The target is a bacterial SnoaL-like domain-containing protein. The site on it spans loops, helices and strands, and the starting binder, a minibinder of 92 residues, lies across it with two helices.

Target sequence: MTIEELAKRVQALEDIEAIKQLKATYSEVCDDNYNPKRMLEIFTEDAVWDGGERFGKHTGHKELKEFFTNVGKGLVFGAHFFLQPRVTLTGPTTAKANWYLWQTSTMANGKGVWICGLEDDEYRKGKDGKWRISHMKLTLFYASSYEDGWHKSKWSGLE

Starting binder: LSEAERKALKAERKRLIAELFKLQDENQALRDRQDELEDRIEALEKSGGPDAAEEIARAMQEYDEAEQEQRELLAEKDAILRRQQEIYAALQ

Predicted starting complex, target first:
């Protein structure tokens, strides 16, 4: 194995690890009341956050800032767990991944909620060498109240 | 619950929501200070002047103090969230 081949293998592993660390940072920022200033640092300027019918689709830093500001007013406590990572480098500066989301939250009115779903992500590596989220799609399996749970009502947490 | 008791709980909930957002604003100010301290440490590491090590140590101490204040704000937030859950349950 040449030094050049080894360097490429190391870079690929470093890129995969950086993407995993970035998703962990996203989780931390979600749990910091969806802090919009911090969110804009980890999303590309043209990024898309797609929460489907229930959370809507938000494109670019202006819409993302508004979205995360409003979510942080509604969900005042969160613990976001992104689980079972599958990361695929699709080019020297591009990647895809998916993660299970399991989330417990408290709404501003004190209501407890469970949220579970799948996040399908795309990432880009900037000229500064930093990876950022360029596309995120959340597919919800349920968003249930603590009192009812997913087995009684899959959507009572959003009511 | 009586109507008077319901009204009192809803008023308390409204006050607690305002306090949560106040704590969030205070936490953001601490993060902004931490960002400034990180920038100062980076500049001192690059310059390498004769007092850089002492100045870095002082900046790191200020950073740690801000982290301790953030932990205290989180404890206050947790107490408010606990009370919010009690109010939610009582109003069901």
């Amino acid at each position: 194995m040449t030094i050049e081949e080894l360097a490429k293998r190391v870079q690929a592993l470093e890129d995969i690890e950086a993407i995993k660390q970035l998703k962990a940072t996203y989780s931390e920022v979600c749990d910091d009341n969806y802090n919009p200033k911090r969110m804009l640092e980890i999303f590309t300027e043209d990024a898309v956050w797609d929460g489907g019918e229930r959370f809507g689709k938000h494109t670019g830093h202006k819409e993302l800032k508004e979205f995360f500001t409003n979510v942080g007013k509604g969900l005042v406590f969160g613990a976001h767990f992104f689980l079972q990572p599958r990361v695929t480098l699709t080019g020297p500066t591009t990647a895809k991944a998916n993660w299970y989301l399991w989330q417990t939250s408290t709404m501003a009115n004190g209501k407890g909620v469970w949220i579970c779903g799948l996040e399908d992500d795309e990432y880009r590596k900037g000229k500064d060498g930093k990876w950022r989220i360029s596309h995120m799609k959340l597919t919800l399996f349920y968003a249930s109240s603590y009192e009812d749970g997913w087995h009684k009502s899959k959507w009572s947490g959003l009511e | 619950l009586s109507e008077a008791e319901r009204k009192a709980l809803k008023a308390e909930r409204k006050r607690l929501i305002a306090e949560l957002f106040k704590l969030q604003d205070e936490n953001q100010a601490l993060r902004d200070r931490q960002d400034e301290l990180e920038d100062r440490i980076e500049a001192l590491e690059k310059s390498g002047g004769p007092d850089a090590a002492e100045e870095i140590a002082r900046a790191m101490q200020e950073y740690d103090e801000a982290e301790q204040e953030q932990r205290e704000l989180l404890a206050e937030k947790d107490a408010i969230l606990r009370r919010q859950q009690e109010i939610y349950a009582a109003l069901q």

At the outset, binder helix 1 runs from the target's A108 and N109, past K73, to the polar stretch around its D32, N33, N35 and K37. Helix 2 meets the target's V76, F77, A108, G110 and K111. All structures and binding effects here are computed predictions, not experimental findings. Every swap is in the binder, and each design is compared with the incumbent, the best design so far.

What does Q24R, in helix 1, do to binding?

Result: Predicted affinity is lower, and the starting design stays. Q24 rests against the target's N33, but with arginine there the complex cannot be modelled reliably. A long, positive side chain may be unwelcome so near the target's K73.

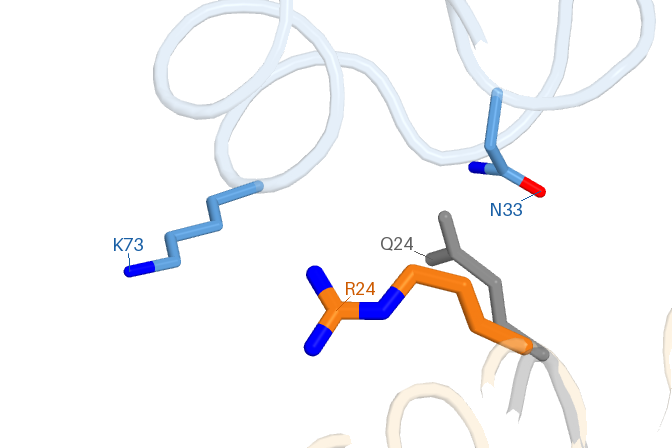
Q24R laid onto the earlier design's pose near target N33 and K73, with the old side chain gray, the new one orange and target residues blue. Throughout, dashed lines are the polar contacts of just the one model drawn; some don't hold up in repeat predictions, and the text doesn't count them.

How does Q24H fare at the same position?

Result: It is predicted to improve binding and becomes the incumbent. Where glutamine only leaned on the target's N33, histidine hydrogen-bonds to N33 and the backbone of T69, and lies against G72 and K73. A compact ring with polar nitrogens seems well suited to bridging these parts of the target. Other contacts shift too: the binder's D25 gains a salt bridge to K73, its L20 moves from V76 to A108, and its R31 leaves the like-charged target R38.

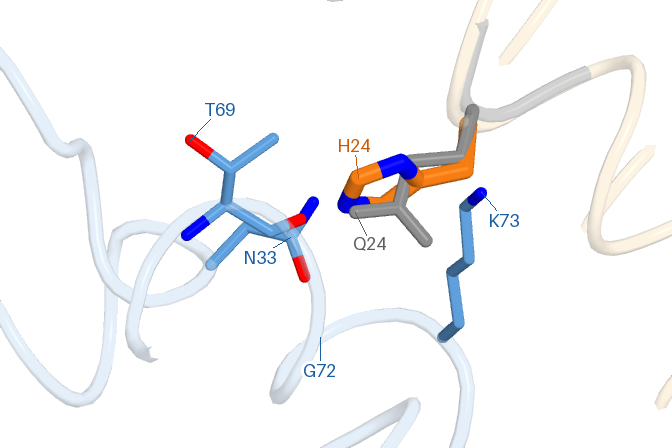
Q24H, with the old binder laid onto the new pose, beside target N33, T69, G72 and K73.

What happens with R31N, further along helix 1?

Result: Predicted affinity is about the same, so arginine stays. R31 forms a salt bridge with the target's D32, hydrogen-bonds to its backbone and packs against N35, whereas asparagine only grazes N35. Either the salt bridge is worth little, or a new hydrogen bond from the binder's K77 to the target's N33 makes up for it.

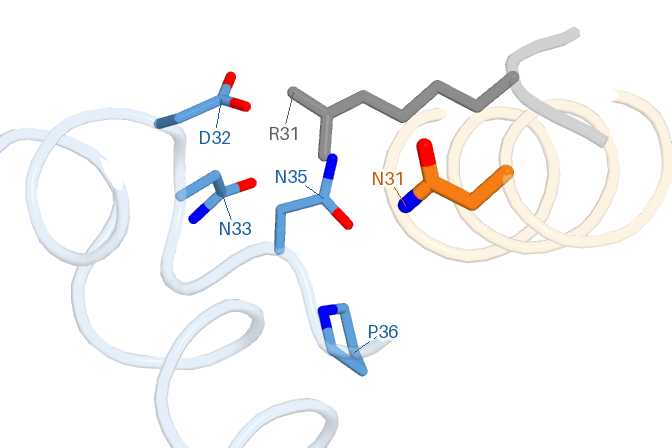
R31N beside target D32, N33, N35 and P36.

And what of R31Y?

Result: Predicted affinity is higher, and Y31 joins H24 in the incumbent. Tyrosine keeps the hydrogen bond to the target's D32 backbone and the packing on N35, while a neutral hydrogen bond to D32 replaces the salt bridge. A rigid ring may settle against this loop more readily than a flexible, charged chain.

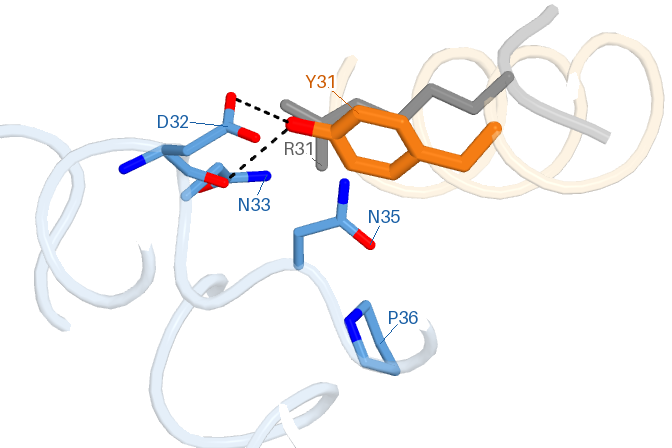
R31Y beside target D32, N33, N35 and P36.

What follows when Q28Y and Y31W go into helix 1 together?

Result: The pair leaves predicted affinity essentially unchanged and is not kept. Y28 retains glutamine's packing on the target's P36 and T69 and adds a hydrogen bond to the N33 backbone. W31 gives up the hydrogen bonds to D32 but spreads over D32, N33, N35 and P36. Gains and losses may cancel, though the two swaps cannot be judged separately.

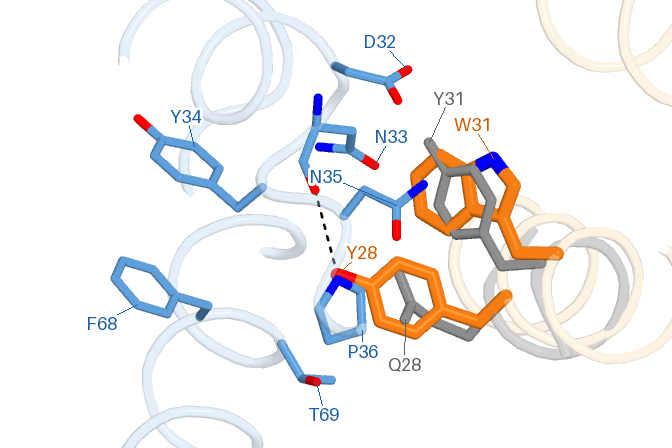
Y31W and Q28Y with target D32 through P36, F68 and T69.

How does the binder respond to R13M, early in helix 1?

Result: The swap is predicted to impair binding severely and is dropped. R13 lies against the target's N109, and with methionine no dependable pose emerges. Perhaps this spot needs a polar tip, but so modest a contact hardly explains so large a loss.

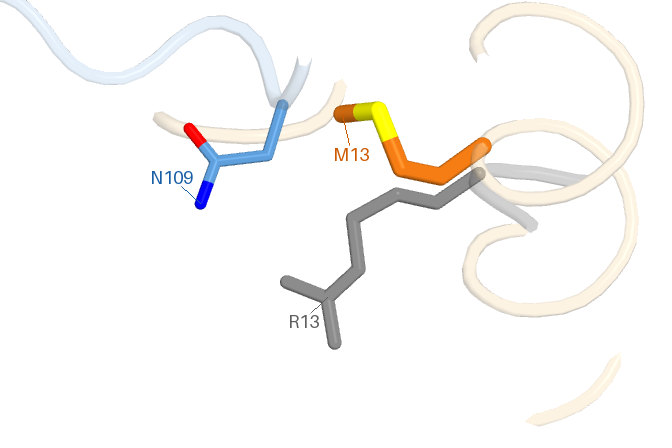
R13M beside target N109.

What about E38Y in helix 1 combined with K77M in helix 2?

Result: Predicted affinity is far lower, and the incumbent stands. The binder's E38 had a salt bridge with the target's K37, while its K77 only brushed N33 and V76. The new design has no trustworthy pose. Removing charges beside a polar surface is a plausible cause, but neither swap can be singled out.

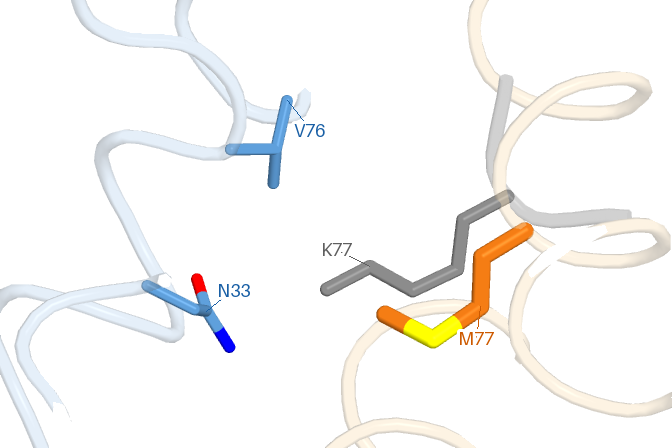
K77M beside target N33 and V76.

Where does R13Y lead?

Result: It leads to much lower predicted affinity, so arginine remains. Again the contact with the target's N109 gives way to an uncertain pose. Tyrosine has a hydroxyl, so a polar tip alone is evidently not enough. Both it and methionine may be too hydrophobic for this spot.

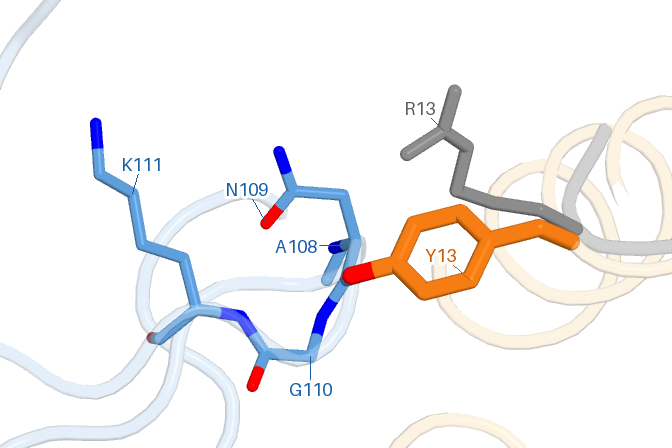
R13Y laid onto the earlier design's pose near target A108, N109, G110 and K111.

What is the effect of Y31D?

Result: This design is predicted to impair binding and is set aside. Aspartate hydrogen-bonds to the target's N35, but it loses tyrosine's bonds to D32 and brings a negative charge close to that acidic residue. Repulsion and the missing ring probably both contribute.

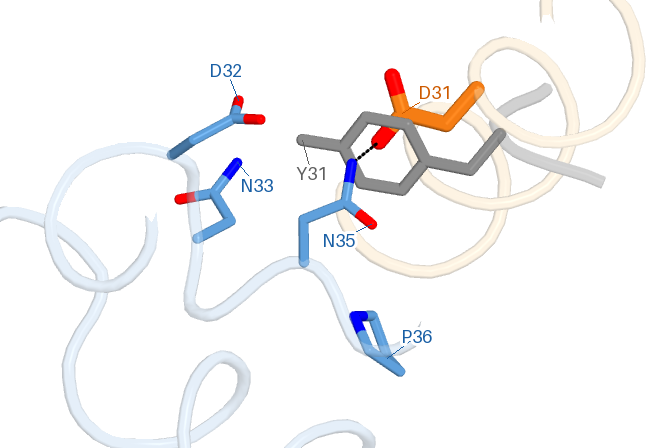
Y31D beside target D32, N33, N35 and P36.

How do E38L in helix 1 and Y88F in helix 2 do as a pair?

Result: Predicted affinity is lower, and neither is carried forward. Leucine cannot form glutamate's salt bridge and scarcely reaches the target's K37. F88 packs against the target's G110, K111 and E147 just as tyrosine did. The binder's Y31 also loses a hydrogen bond to the target's D32. The contacts point more toward position 38, but the missing hydroxyl at 88 could matter too.

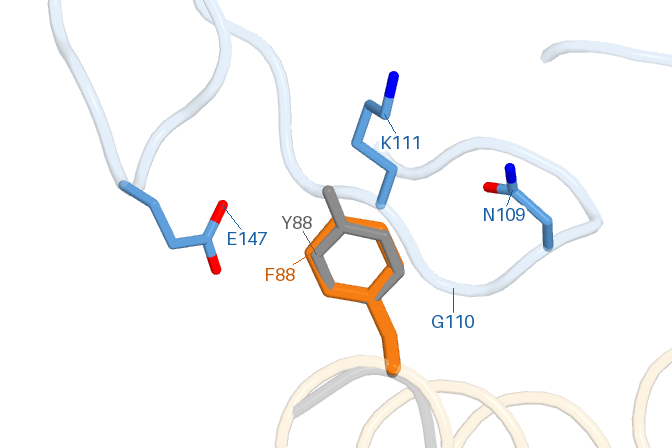
Y88F beside target N109, G110, K111 and E147.

What does Y31M bring?

Result: It brings lower predicted affinity, so tyrosine stays. Methionine still packs on the target's N35 but makes no hydrogen bond to D32, and the binder's Q28 loses touch with the target's P36. A flexible, nonpolar chain appears to be a poor substitute for the ring and its hydroxyl.

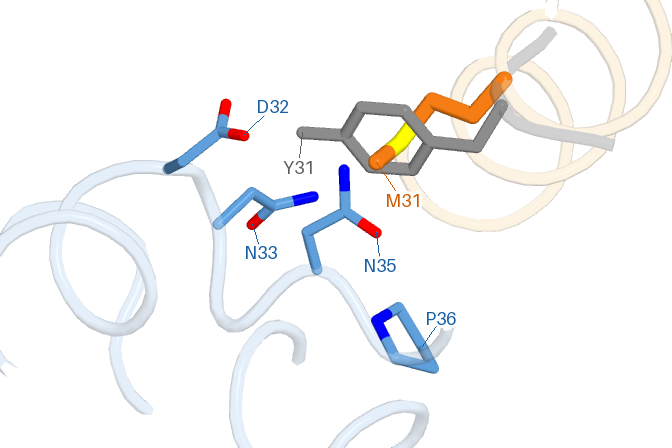
Y31M beside target D32, N33, N35 and P36.

How does Y88R compare with the incumbent?

Result: It is predicted to impair binding and is not adopted. Arginine keeps the packing on the target's G110 and K111 and forms a salt bridge with E147, while the binder's K77 and Q85 gain hydrogen bonds to the target backbone. These gains do not explain the outcome. The ring may simply fit better, or the charge may sit badly beside K111.

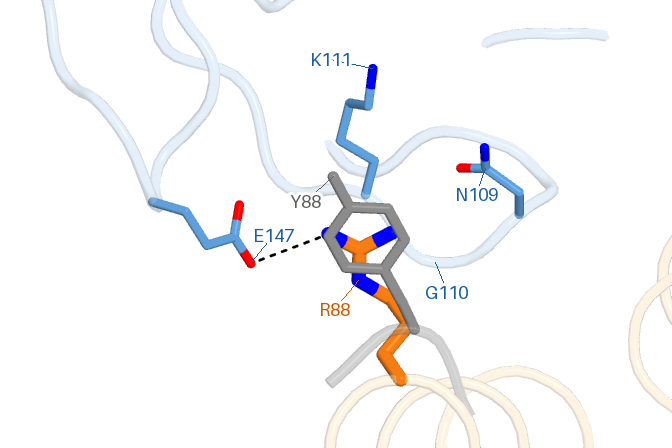
Y88R beside target N109, G110, K111 and E147.

What comes of Q28M, in helix 1?

Result: Predicted affinity is higher, and M28 enters the incumbent alongside H24 and Y31. Methionine touches the same target residues as glutamine, P36 and T69. The difference may lie in the quality of the packing, since a nonpolar chain suits a proline ring and a threonine methyl without needing hydrogen-bond partners.

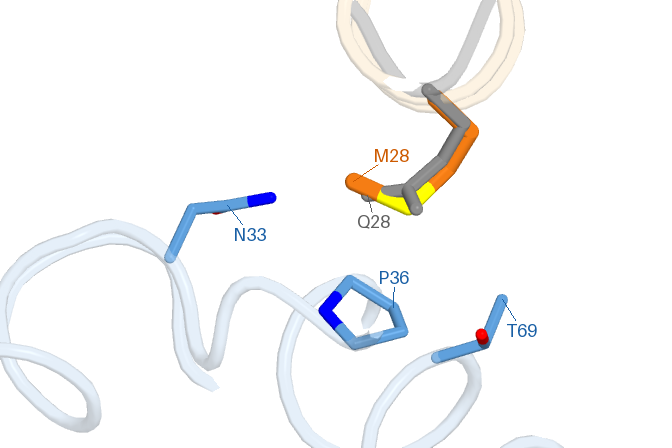
Q28M beside target N33, P36 and T69.

What happens when R13Q in helix 1 accompanies Q84N in helix 2?

Result: Together they are predicted to improve binding, and both are kept. In the design they replace, R13 only skims the target's N109, whereas Q13 packs against it and hydrogen-bonds to its backbone. N84, though shorter than glutamine, preserves the hydrogen bond to the target's A108 backbone and the packing on N109. The visible gain is at position 13, but the credit belongs to the pair.

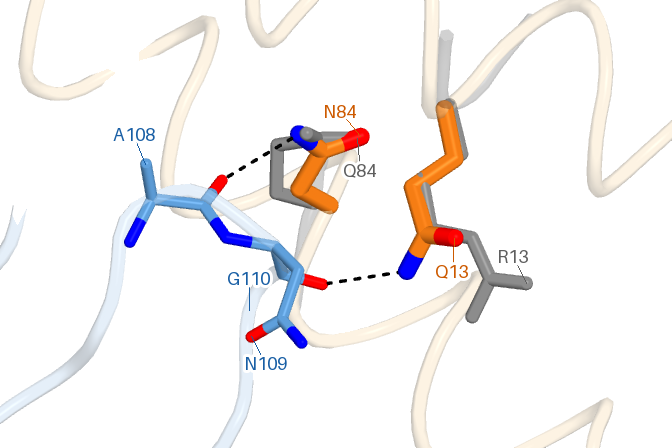
Q84N and R13Q beside target A108, N109 and G110.

What does A18G do in helix 1?

Result: Predicted affinity holds about level, and alanine stays. Neither residue makes a lasting contact with the target. Glycine generally destabilizes helices, but no such cost is apparent here.

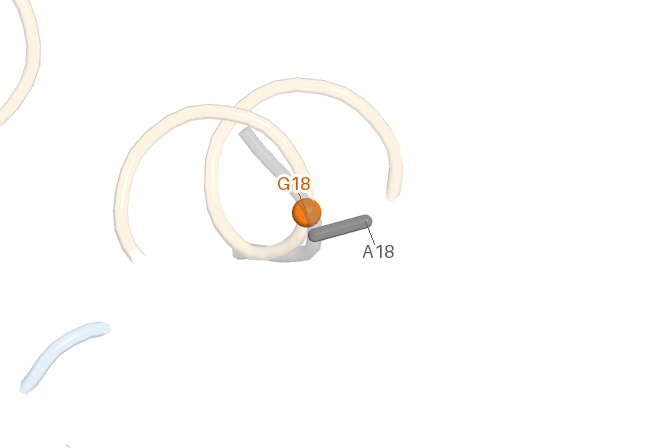
A18G, with no target residue close enough to be drawn.

And how does F21Y fare, also in helix 1?

Result: There is no clear change in predicted affinity, so phenylalanine remains. Either ring lies against the target's K73, and the added hydroxyl finds no new partner. The shared ring is probably what makes this contact.

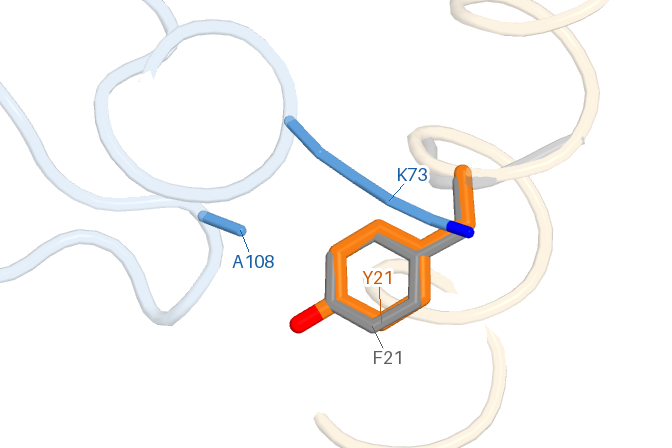
F21Y beside target K73 and A108.

The best design overall carries R13Q, Q24H, Q28M, R31Y and Q84N. Its predicted affinity is far higher than the starting design's, and its interface is modelled with confidence.

Final binder: LSEAERKALKAEQKRLIAELFKLHDENMALYDRQDELEDRIEALEKSGGPDAAEEIARAMQEYDEAEQEQRELLAEKDAILRRNQEIYAALQ

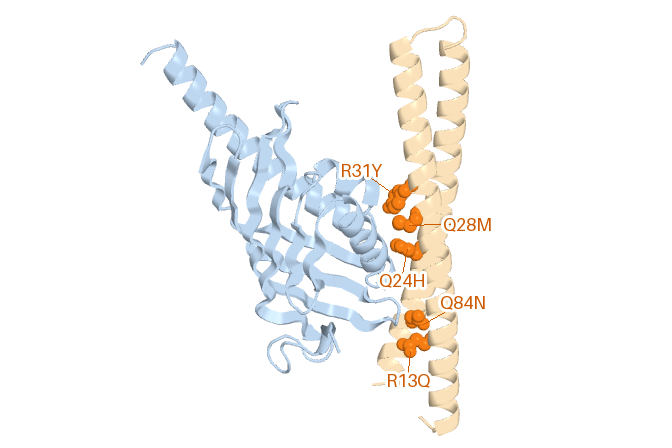
The whole final complex, with the target pale blue, the binder pale orange and side chains that differ from the start as orange spheres.

What, then, does this target want from a binder? Along helix 1, the predictions favor histidine at 24 to link the target's N33 and T69, methionine at 28 against P36 and T69, and tyrosine at 31 to hydrogen-bond with D32. Either phenylalanine or tyrosine serves at 21, against K73. At the target's A108 and N109, they favor amides that reach the backbone, Q13 and N84, supported only as a pair. Tyrosine remains the choice at 88, over G110, K111 and E147.

The modelled interface also includes the binder's I17, L20 and L81 as nonpolar packing, and its D25 and D39 in salt bridges to the target's K73 and K37, though none of these was varied.

The predictions disfavor methionine or tyrosine at 13, arginine at 24 or 88, and aspartate or methionine at 31. They also urge caution about removing the charges at 38 and 77, which were changed only in paired swaps. On this surface, well-fitted neutral side chains can do better in the predictions than charged ones, even when the charge makes a salt bridge.